User: What kind of surface does this minibinder cover on Protein C10 from Pycnococcus provasolii?

Target: MASAFPAAPGGLAPPPMPTLTKENALSALKEVNEVCNANAQKLETAKAMSMGADGKPDVMKVMMVGMPIALDLAKDILAKYGFPADQGGLLAFFAACKAHDTDDEIKELAKNMRDAFLPPEVAAMLTMMMGGMGGAPTMP

Starting binder: QSRFERLIREESKYGNKHFRLVKKAMKKQGSDDPKAYEKVAQSVFDSMSPEEKRGFFRFARLFFRELKGVDQ

The predicted pose of the binder on its target:
Amino acid sequence: MASAFPAAPGGLAPPPMPTLTKENALSALKEVNEVCNANAQKLETAKAMSMGADGKPDVMKVMMVGMPIALDLAKDILAKYGFPADQGGLLAFFAACKAHDTDDEIKELAKNMRDAFLPPEVAAMLTMMMGGMGGAPTMP
Amino acid sequence: QSRFERLIREESKYGNKHFRLVKKAMKKQGSDDPKAYEKVAQSVFDSMSPEEKRGFFRFARLFFRELKGVDQ
Repeated sequence: MASAFPAAPGGLAPPPMPTLTKENALSALKEVNEVCNANAQKLETAKAMSMGADGKPDVMKVMMVGMPIALDLAKDILAKYGFPADQGGLLAFFAACKAHDTDDEIKELAKNMRDAFLPPEVAAMLTMMMGGMGGAPTMP
Repeated sequence: QSRFERLIREESKYGNKHFRLVKKAMKKQGSDDPKAYEKVAQSVFDSMSPEEKRGFFRFARLFFRELKGVDQ
């Protein structure tokens, strides 16, 4: 039950989000990149399964098919560095790494992890979600 | 920064709940086959209320913006 996002009952301040030192961000990203490289075929399959019939990424499938497969590969590393082994934890991990965006190696490794996990068409997905949807989008 | 932390905290429940349901269903099947994930994910998504779907897509948008770096 050790989520980094525990429920904060009334009267208590919410616990702080996990952070990373520059050194820990670098070591965690190196570990994740090694796992991504060792599992490249599985990650390519996961990204292929996240595509809609039209060859464009499907938001539901990216988040509920591709990302769970990718997160299974990274979850032990996230937990080792103090992040919940779930989608919120993965988002928090990327945010903690971005605090060190002035370091070129951290930037490159974070980009490599993102590219291993997500189809390159994510920008098109964001445009579709923003331009065509006023709330919860319908399934394509 | 603190607004971003609040958004992560508030919206993660939608992504985390359905992630856990998908994982539990996959474990019950005894499979980690990516093709089996598709059927399970569709079933979990179809069971979601309109409010849960709205929260799911809000979390997805936050997630993609952070990973793309658009919301720098």

Advisor: A mostly helical, methionine-rich surface with charged residues around it. All structures and binding outcomes here are computed, not measured. Each design modifies the current lead, initially the starting binder, and replaces it only if predicted to bind better.

User: Take binder glutamate 10 to leucine in helix 1, with phenylalanine 64 to leucine in helix 3. Glu10 has no steady contact; Phe64 touches the target's Val59, Val62, Met63, Val122, Met125 and Met129. Would this design bind less well?

Advisor: No, it is predicted to bind better, and becomes the current lead. Leu10 also lacks steady contact, while Leu64 meets the target's Val62, Met63 and Leu126. Neither substitution can be credited alone.

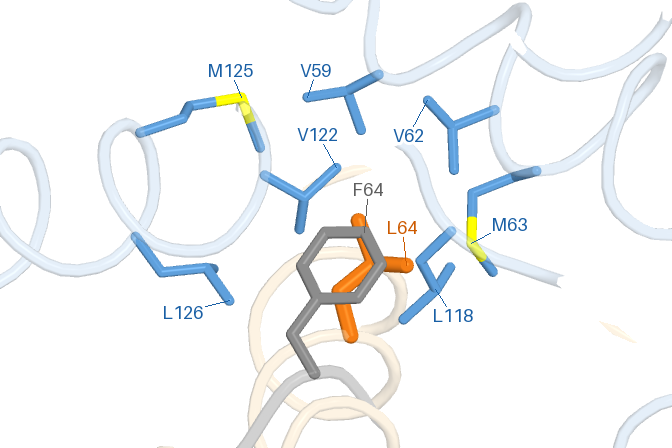
Phenylalanine 64 to leucine near target Val62, Met63 and Leu126, with the old side chain gray, the new orange and target residues blue. These views use one predicted model apiece and draw its polar contacts as dashes; only those that persist from model to model count as bonds in the text.

User: In helix 3, Phe56 rests on the target's Met60, Met63 and Met64. What does phenylalanine 56 to leucine do to predicted binding?

Advisor: Decline. Leucine keeps only Met64, probably being too small to span these methionines.

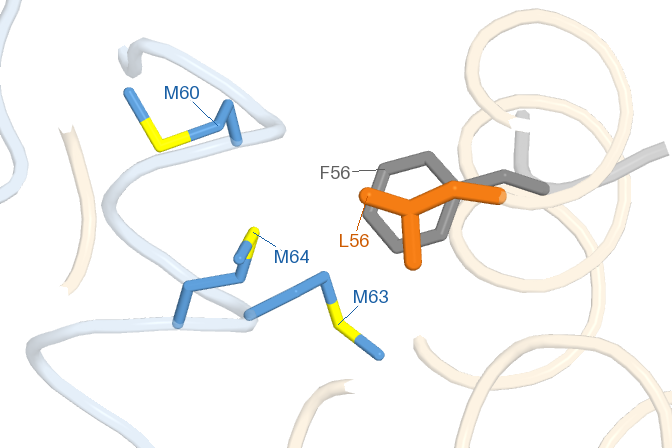
Phenylalanine 56 to leucine, with target Met60, Met63 and Met64.

User: Is glutamate 5 to leucine with tyrosine 37 to tryptophan deleterious? Glu5, in helix 1, has no steady contact; Tyr37, in helix 2, touches the target's Pro68 and Ile69 and hydrogen-bonds to Asp72.

Advisor: Yes, deleterious in the model. Leu5 grazes the target's Met17; Trp37 touches Val65 and Pro68 and hydrogen-bonds to Met64's backbone. Target Asp72 loses both its hydrogen bond and its salt bridge to binder Lys23, which may contribute.

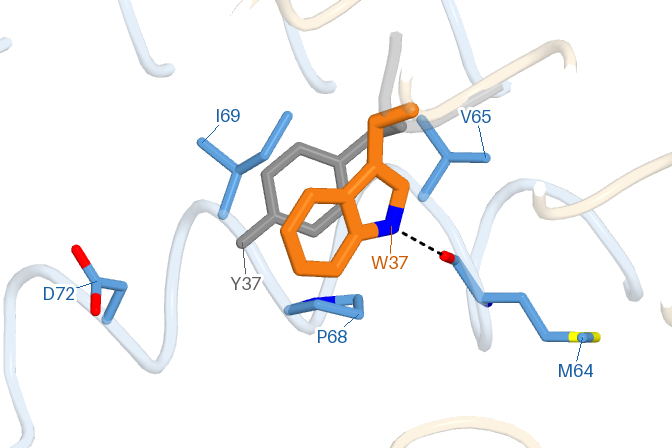
Tyrosine 37 to tryptophan, with target Met64, Val65, Pro68, Ile69 and Asp72.

User: Loop residue Asp71 only brushes the target's Lys98. Would aspartate 71 to asparagine weaken binding?

Advisor: No, predicted binding is about the same. Asparagine grazes the target's Lys98 and Met130, so the charge seems dispensable.

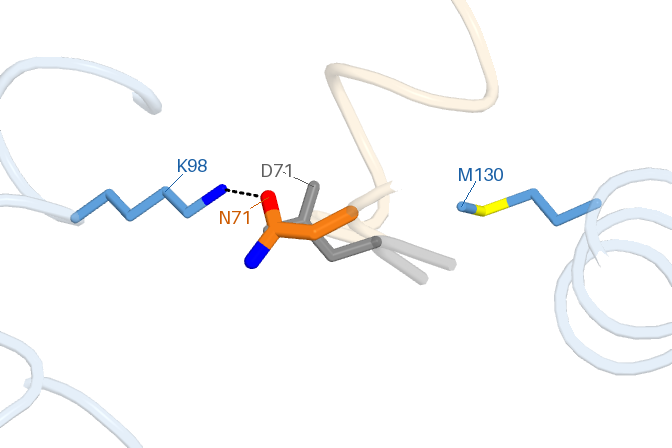
Aspartate 71 to asparagine, with target Lys98 and Met130.

User: And the predicted effect, of aspartate 71 to glutamate, at that same light contact?

Advisor: None. Glutamate finds no steady partner, suggesting this position contributes little.

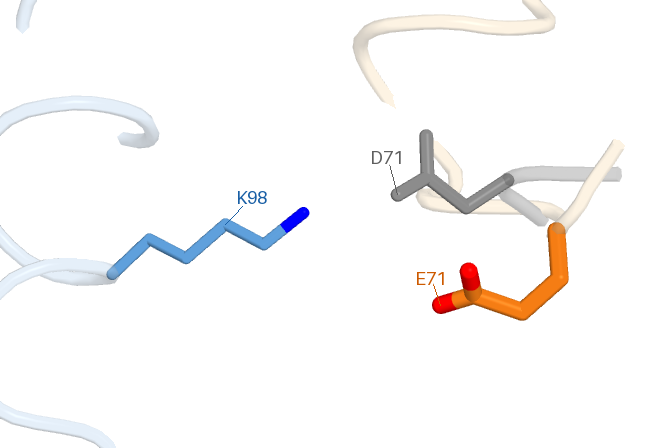
Aspartate 71 to glutamate, with target Lys98.

User: In helix 3, Phe57 touches the target's Val59, and Leu64 its Val62, Met63 and Leu126. Is phenylalanine 57 to leucine with leucine 64 to phenylalanine deleterious?

Advisor: Yes, predicted binding falls. Leu57 keeps Val59 and adds the target's Met133, while Phe64 adds Val59, Val122, Met125 and Met129. These wider contacts don't explain the decline, and either substitution could be responsible.

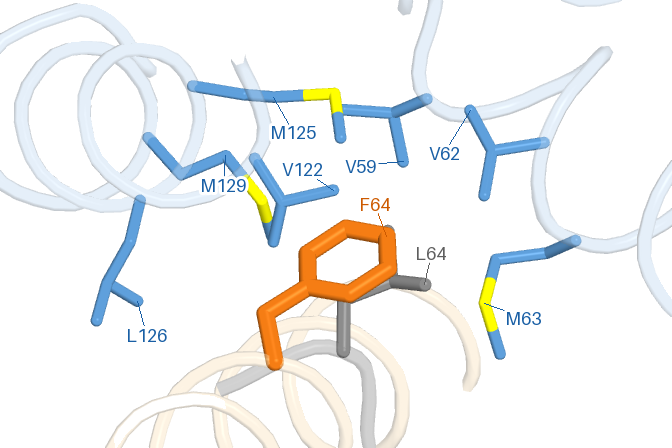
Leucine 64 to phenylalanine, with target Val59, Val62, Met63, Val122, Met125, Leu126 and Met129.

User: In helix 1, Phe19 touches the target's Pro68, Leu71, Asp86 and Gln87, and Lys23 forms a salt bridge with Asp72. Would phenylalanine 19 to methionine with lysine 23 to alanine bind less well?

Advisor: Yes, less well by prediction. Met19 keeps only Pro68 and Gln87, and Ala23 has no steady contact. Lost packing, the lost salt bridge or both could explain it.

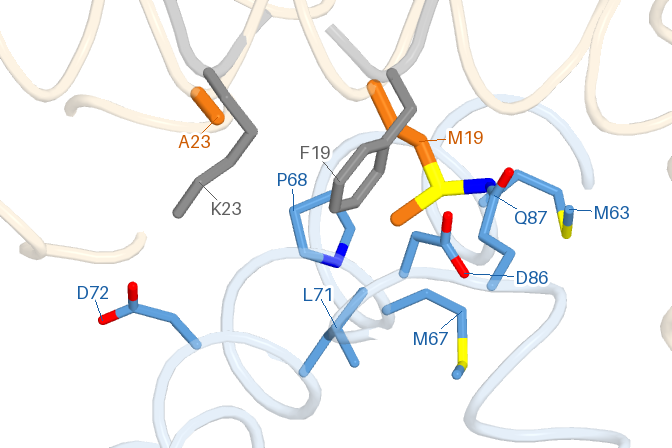
Phenylalanine 19 to methionine and lysine 23 to alanine, with target Pro68, Leu71, Asp72, Asp86 and Gln87.

User: Glu11, in helix 1, touches the target's Gln87 and Gly88, near the like-charged Asp86. A verdict on glutamate 11 to tyrosine?

Advisor: Improvement, as modelled, making this the current lead. Tyrosine packs against the target's Met63, Met67, Gln87 and Leu91, hydrogen-bonding to Gln87 and Met63's backbone. Trading repulsion for a ring with a hydroxyl probably helps. The binder also shifts, bringing its Phe4 onto the target's Met129 and Met130.

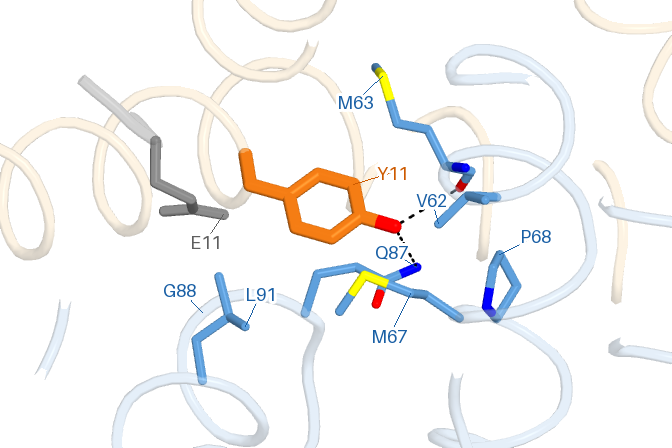
Glutamate 11 to tyrosine, with target Met63, Met67, Gln87 and Leu91.

User: Is phenylalanine 4 to arginine deleterious? This helix 1 ring touches the target's Leu91, Ala95, Met129 and Met130.

Advisor: Yes, predicted binding is far worse. Arginine keeps both methionines and hydrogen-bonds to Met130's backbone, but loses Leu91 and Ala95. A charge likely suits this nonpolar pocket poorly.

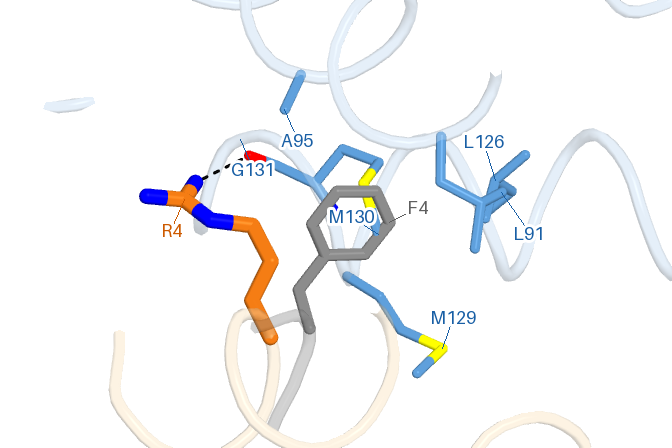
Phenylalanine 4 to arginine, with target Leu91, Ala95, Met129 and Met130.

User: Leu64, in helix 3, now touches just the target's Val59. Would leucine 64 to arginine bind less well?

Advisor: No, it is expected to bind better, and becomes the current lead. Arginine also touches only Val59, so the contacts don't explain the gain.

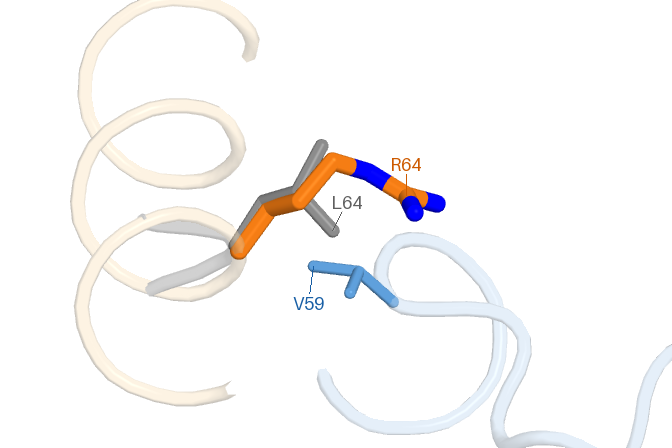
Leucine 64 to arginine, with target Val59.

User: Nearby Leu67 lies against the target's Pro57, Glu121, Val122 and Met125. What is the predicted consequence of leucine 67 to tryptophan?

Advisor: Decline, and a large one. Tryptophan loses Met125, and binder Phe63 loses the target's Val62. The bulky ring may disturb the surrounding fit.

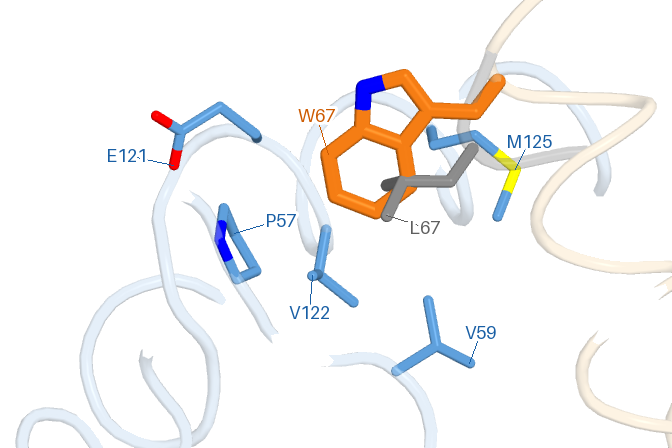
Leucine 67 to tryptophan, with target Pro57, Glu121, Val122 and Met125.

User: His18, in helix 1, touches the target's Met64. Is histidine 18 to phenylalanine deleterious?

Advisor: Yes, severely so in the model. Phenylalanine still touches Met64, but binder Tyr11 and Asn16 lose their hydrogen bonds to the target's Gln87. The cost may therefore be indirect.

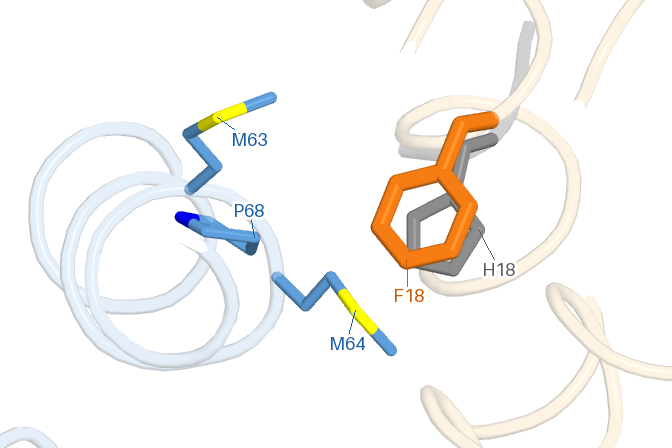
Histidine 18 to phenylalanine, with target Met63, Met64 and Pro68.

User: Would tyrosine 11 to valine with phenylalanine 56 to isoleucine bind less well? Tyr11 hydrogen-bonds to the target's Met63 and Gln87, and Phe56 spans its Met60, Met63 and Met64.

Advisor: Yes, weaker binding is predicted. Val11 touches only Gln87, and Ile56 only Met60. Both smaller side chains give up packing, though their shares of the loss are unknown.

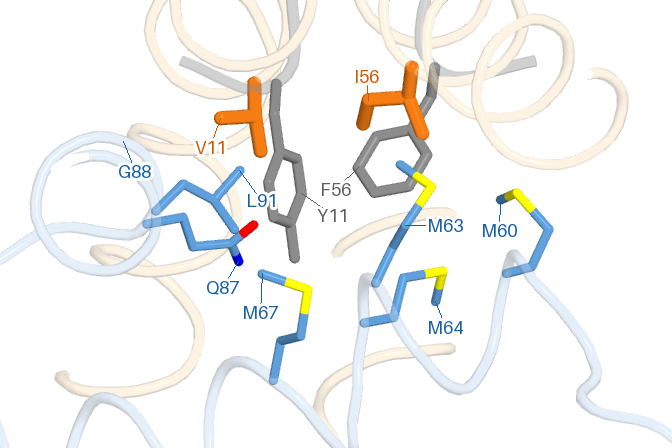
Tyrosine 11 to valine and phenylalanine 56 to isoleucine, with target Met60, Met63, Met64 and Gln87.

User: A verdict on tyrosine 11 to phenylalanine with asparagine 16 to serine? Tyr11 has those same bonds; Asn16, also in helix 1, hydrogen-bonds to the target's Asp86 and Gln87's backbone.

Advisor: Decline, by prediction. Phe11 preserves the ring's packing but neither hydrogen bond, and Ser16 bonds only to Asp86. The polar contacts seem valuable, though neither substitution is isolated.

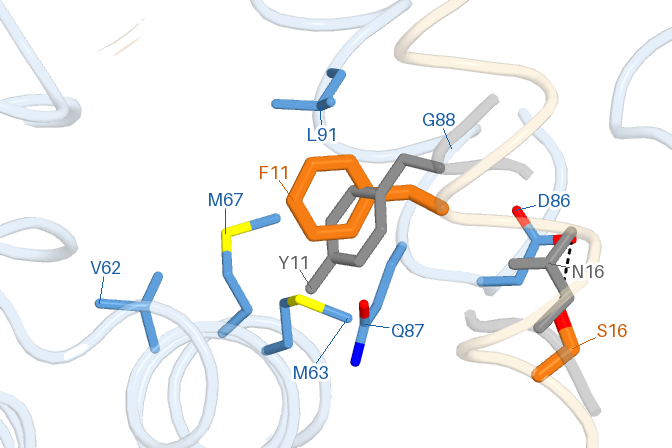
Tyrosine 11 to phenylalanine and asparagine 16 to serine, with target Met63, Met67, Asp86, Gln87 and Leu91.

User: Pro34, in helix 2, touches the target's Lys42, Thr45 and Met49. Is proline 34 to alanine deleterious?

Advisor: No, it is predicted to be neutral, so proline stays. Alanine meets the target's Thr45 and Ala46, apparently an adequate exchange.

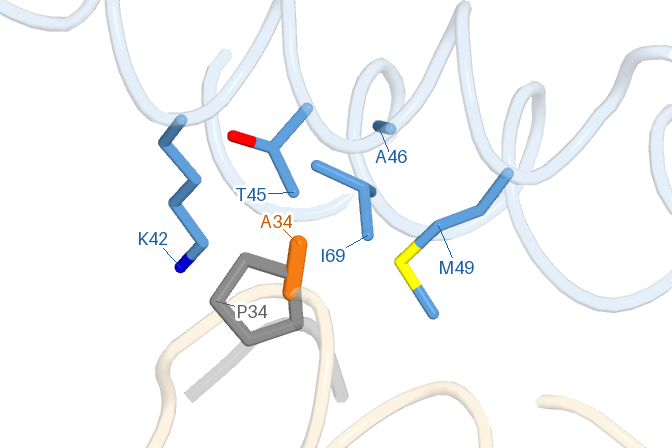
Proline 34 to alanine, with target Lys42, Thr45, Ala46 and Met49.

User: Glu38, also in helix 2, touches the target's Met49 and Val65 and forms a salt bridge with Lys61. Would glutamate 38 to leucine bind less well?

Advisor: Yes, less well in the model. Leucine retains both nonpolar contacts, pointing to the missing salt bridge as the likely cause.

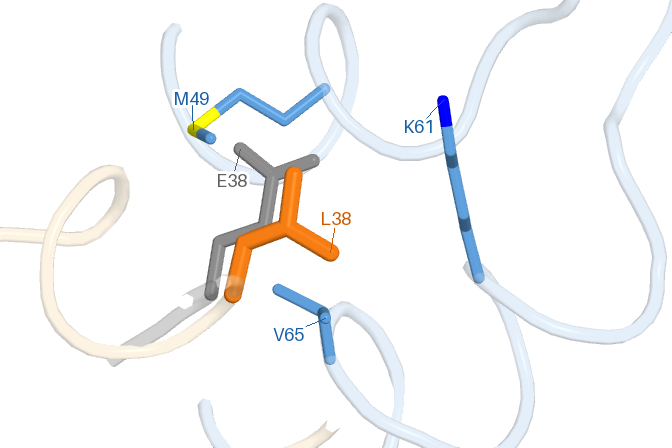
Glutamate 38 to leucine, with target Met49, Lys61 and Val65.

User: Phe19, in helix 1, now rests on the target's Pro68, Leu71 and Asp72. A verdict on phenylalanine 19 to asparagine?

Advisor: Decline, as computed. Asparagine merely grazes the target's Pro68, Leu71 and Gln87, and is probably too small and polar to replace the ring.

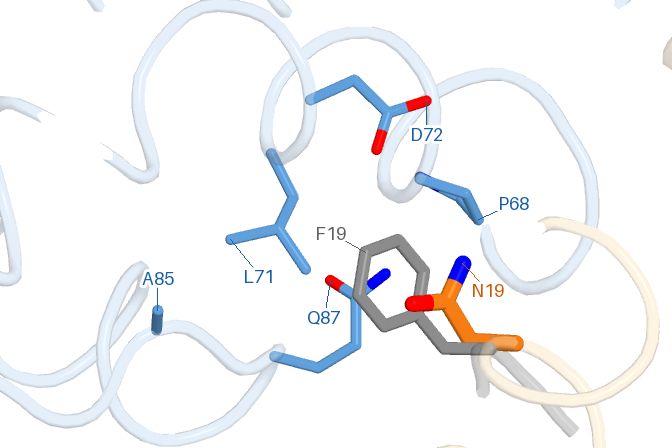
Phenylalanine 19 to asparagine, with target Pro68, Leu71, Asp72 and Gln87.

User: Is tyrosine 11 to alanine deleterious? Besides its hydrogen bonds, Tyr11 packs against the target's Met63, Met67, Gln87 and Leu91.

Advisor: Yes, predicted binding drops. Alanine touches only Gln87 and loses both bonds. This lone substitution suggests that tyrosine contributes more than the removal of glutamate's charge.

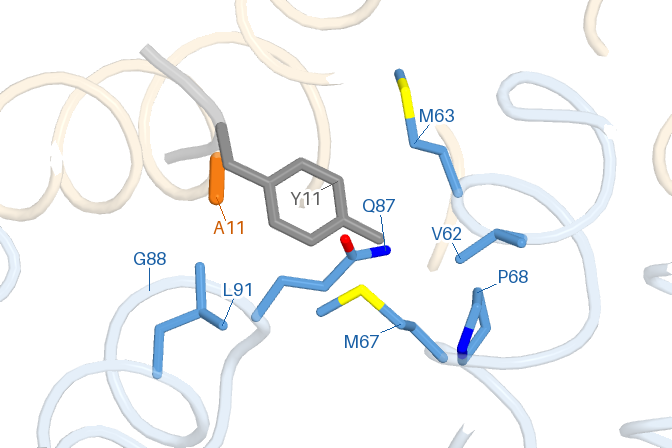
Tyrosine 11 to alanine, with target Met63, Met67, Gln87 and Leu91.

User: Which design is best overall?

Advisor: The one carrying Leu10, Tyr11 and Arg64. It is predicted to bind far better than the starting binder, with a confidently modelled interface.

Final binder: QSRFERLIRLYSKYGNKHFRLVKKAMKKQGSDDPKAYEKVAQSVFDSMSPEEKRGFFRFARLFRRELKGVDQ

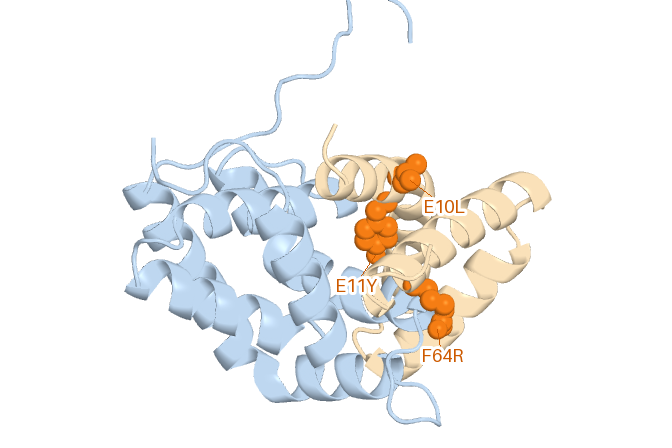
The final complex, with the target pale blue, the binder pale orange and side chains that differ from the start as orange spheres.

User: What does this target want from a binder?

Advisor: The predictions favor well-fitted nonpolar packing supported by specific polar contacts. On the binder, that means phenylalanine at 4 against the target's Leu91 and Met129, at 19 against Pro68 and Leu71, and at 56 across Met60, Met63 and Met64. Position 11 prefers tyrosine, which both packs and hydrogen-bonds, and 38 prefers glutamate opposite the target's Lys61.

Binder His18 and Leu67 are best kept, and Arg64 is favored for unclear reasons. Support for Asn16, Lys23 and Tyr37 comes only from paired substitutions, while positions 34 and 71 tolerate the changes tried. The predictions argue against arginine at 4, larger rings at 18 or 67, smaller side chains at 11, 19 or 56, and giving up the salt bridge at 38.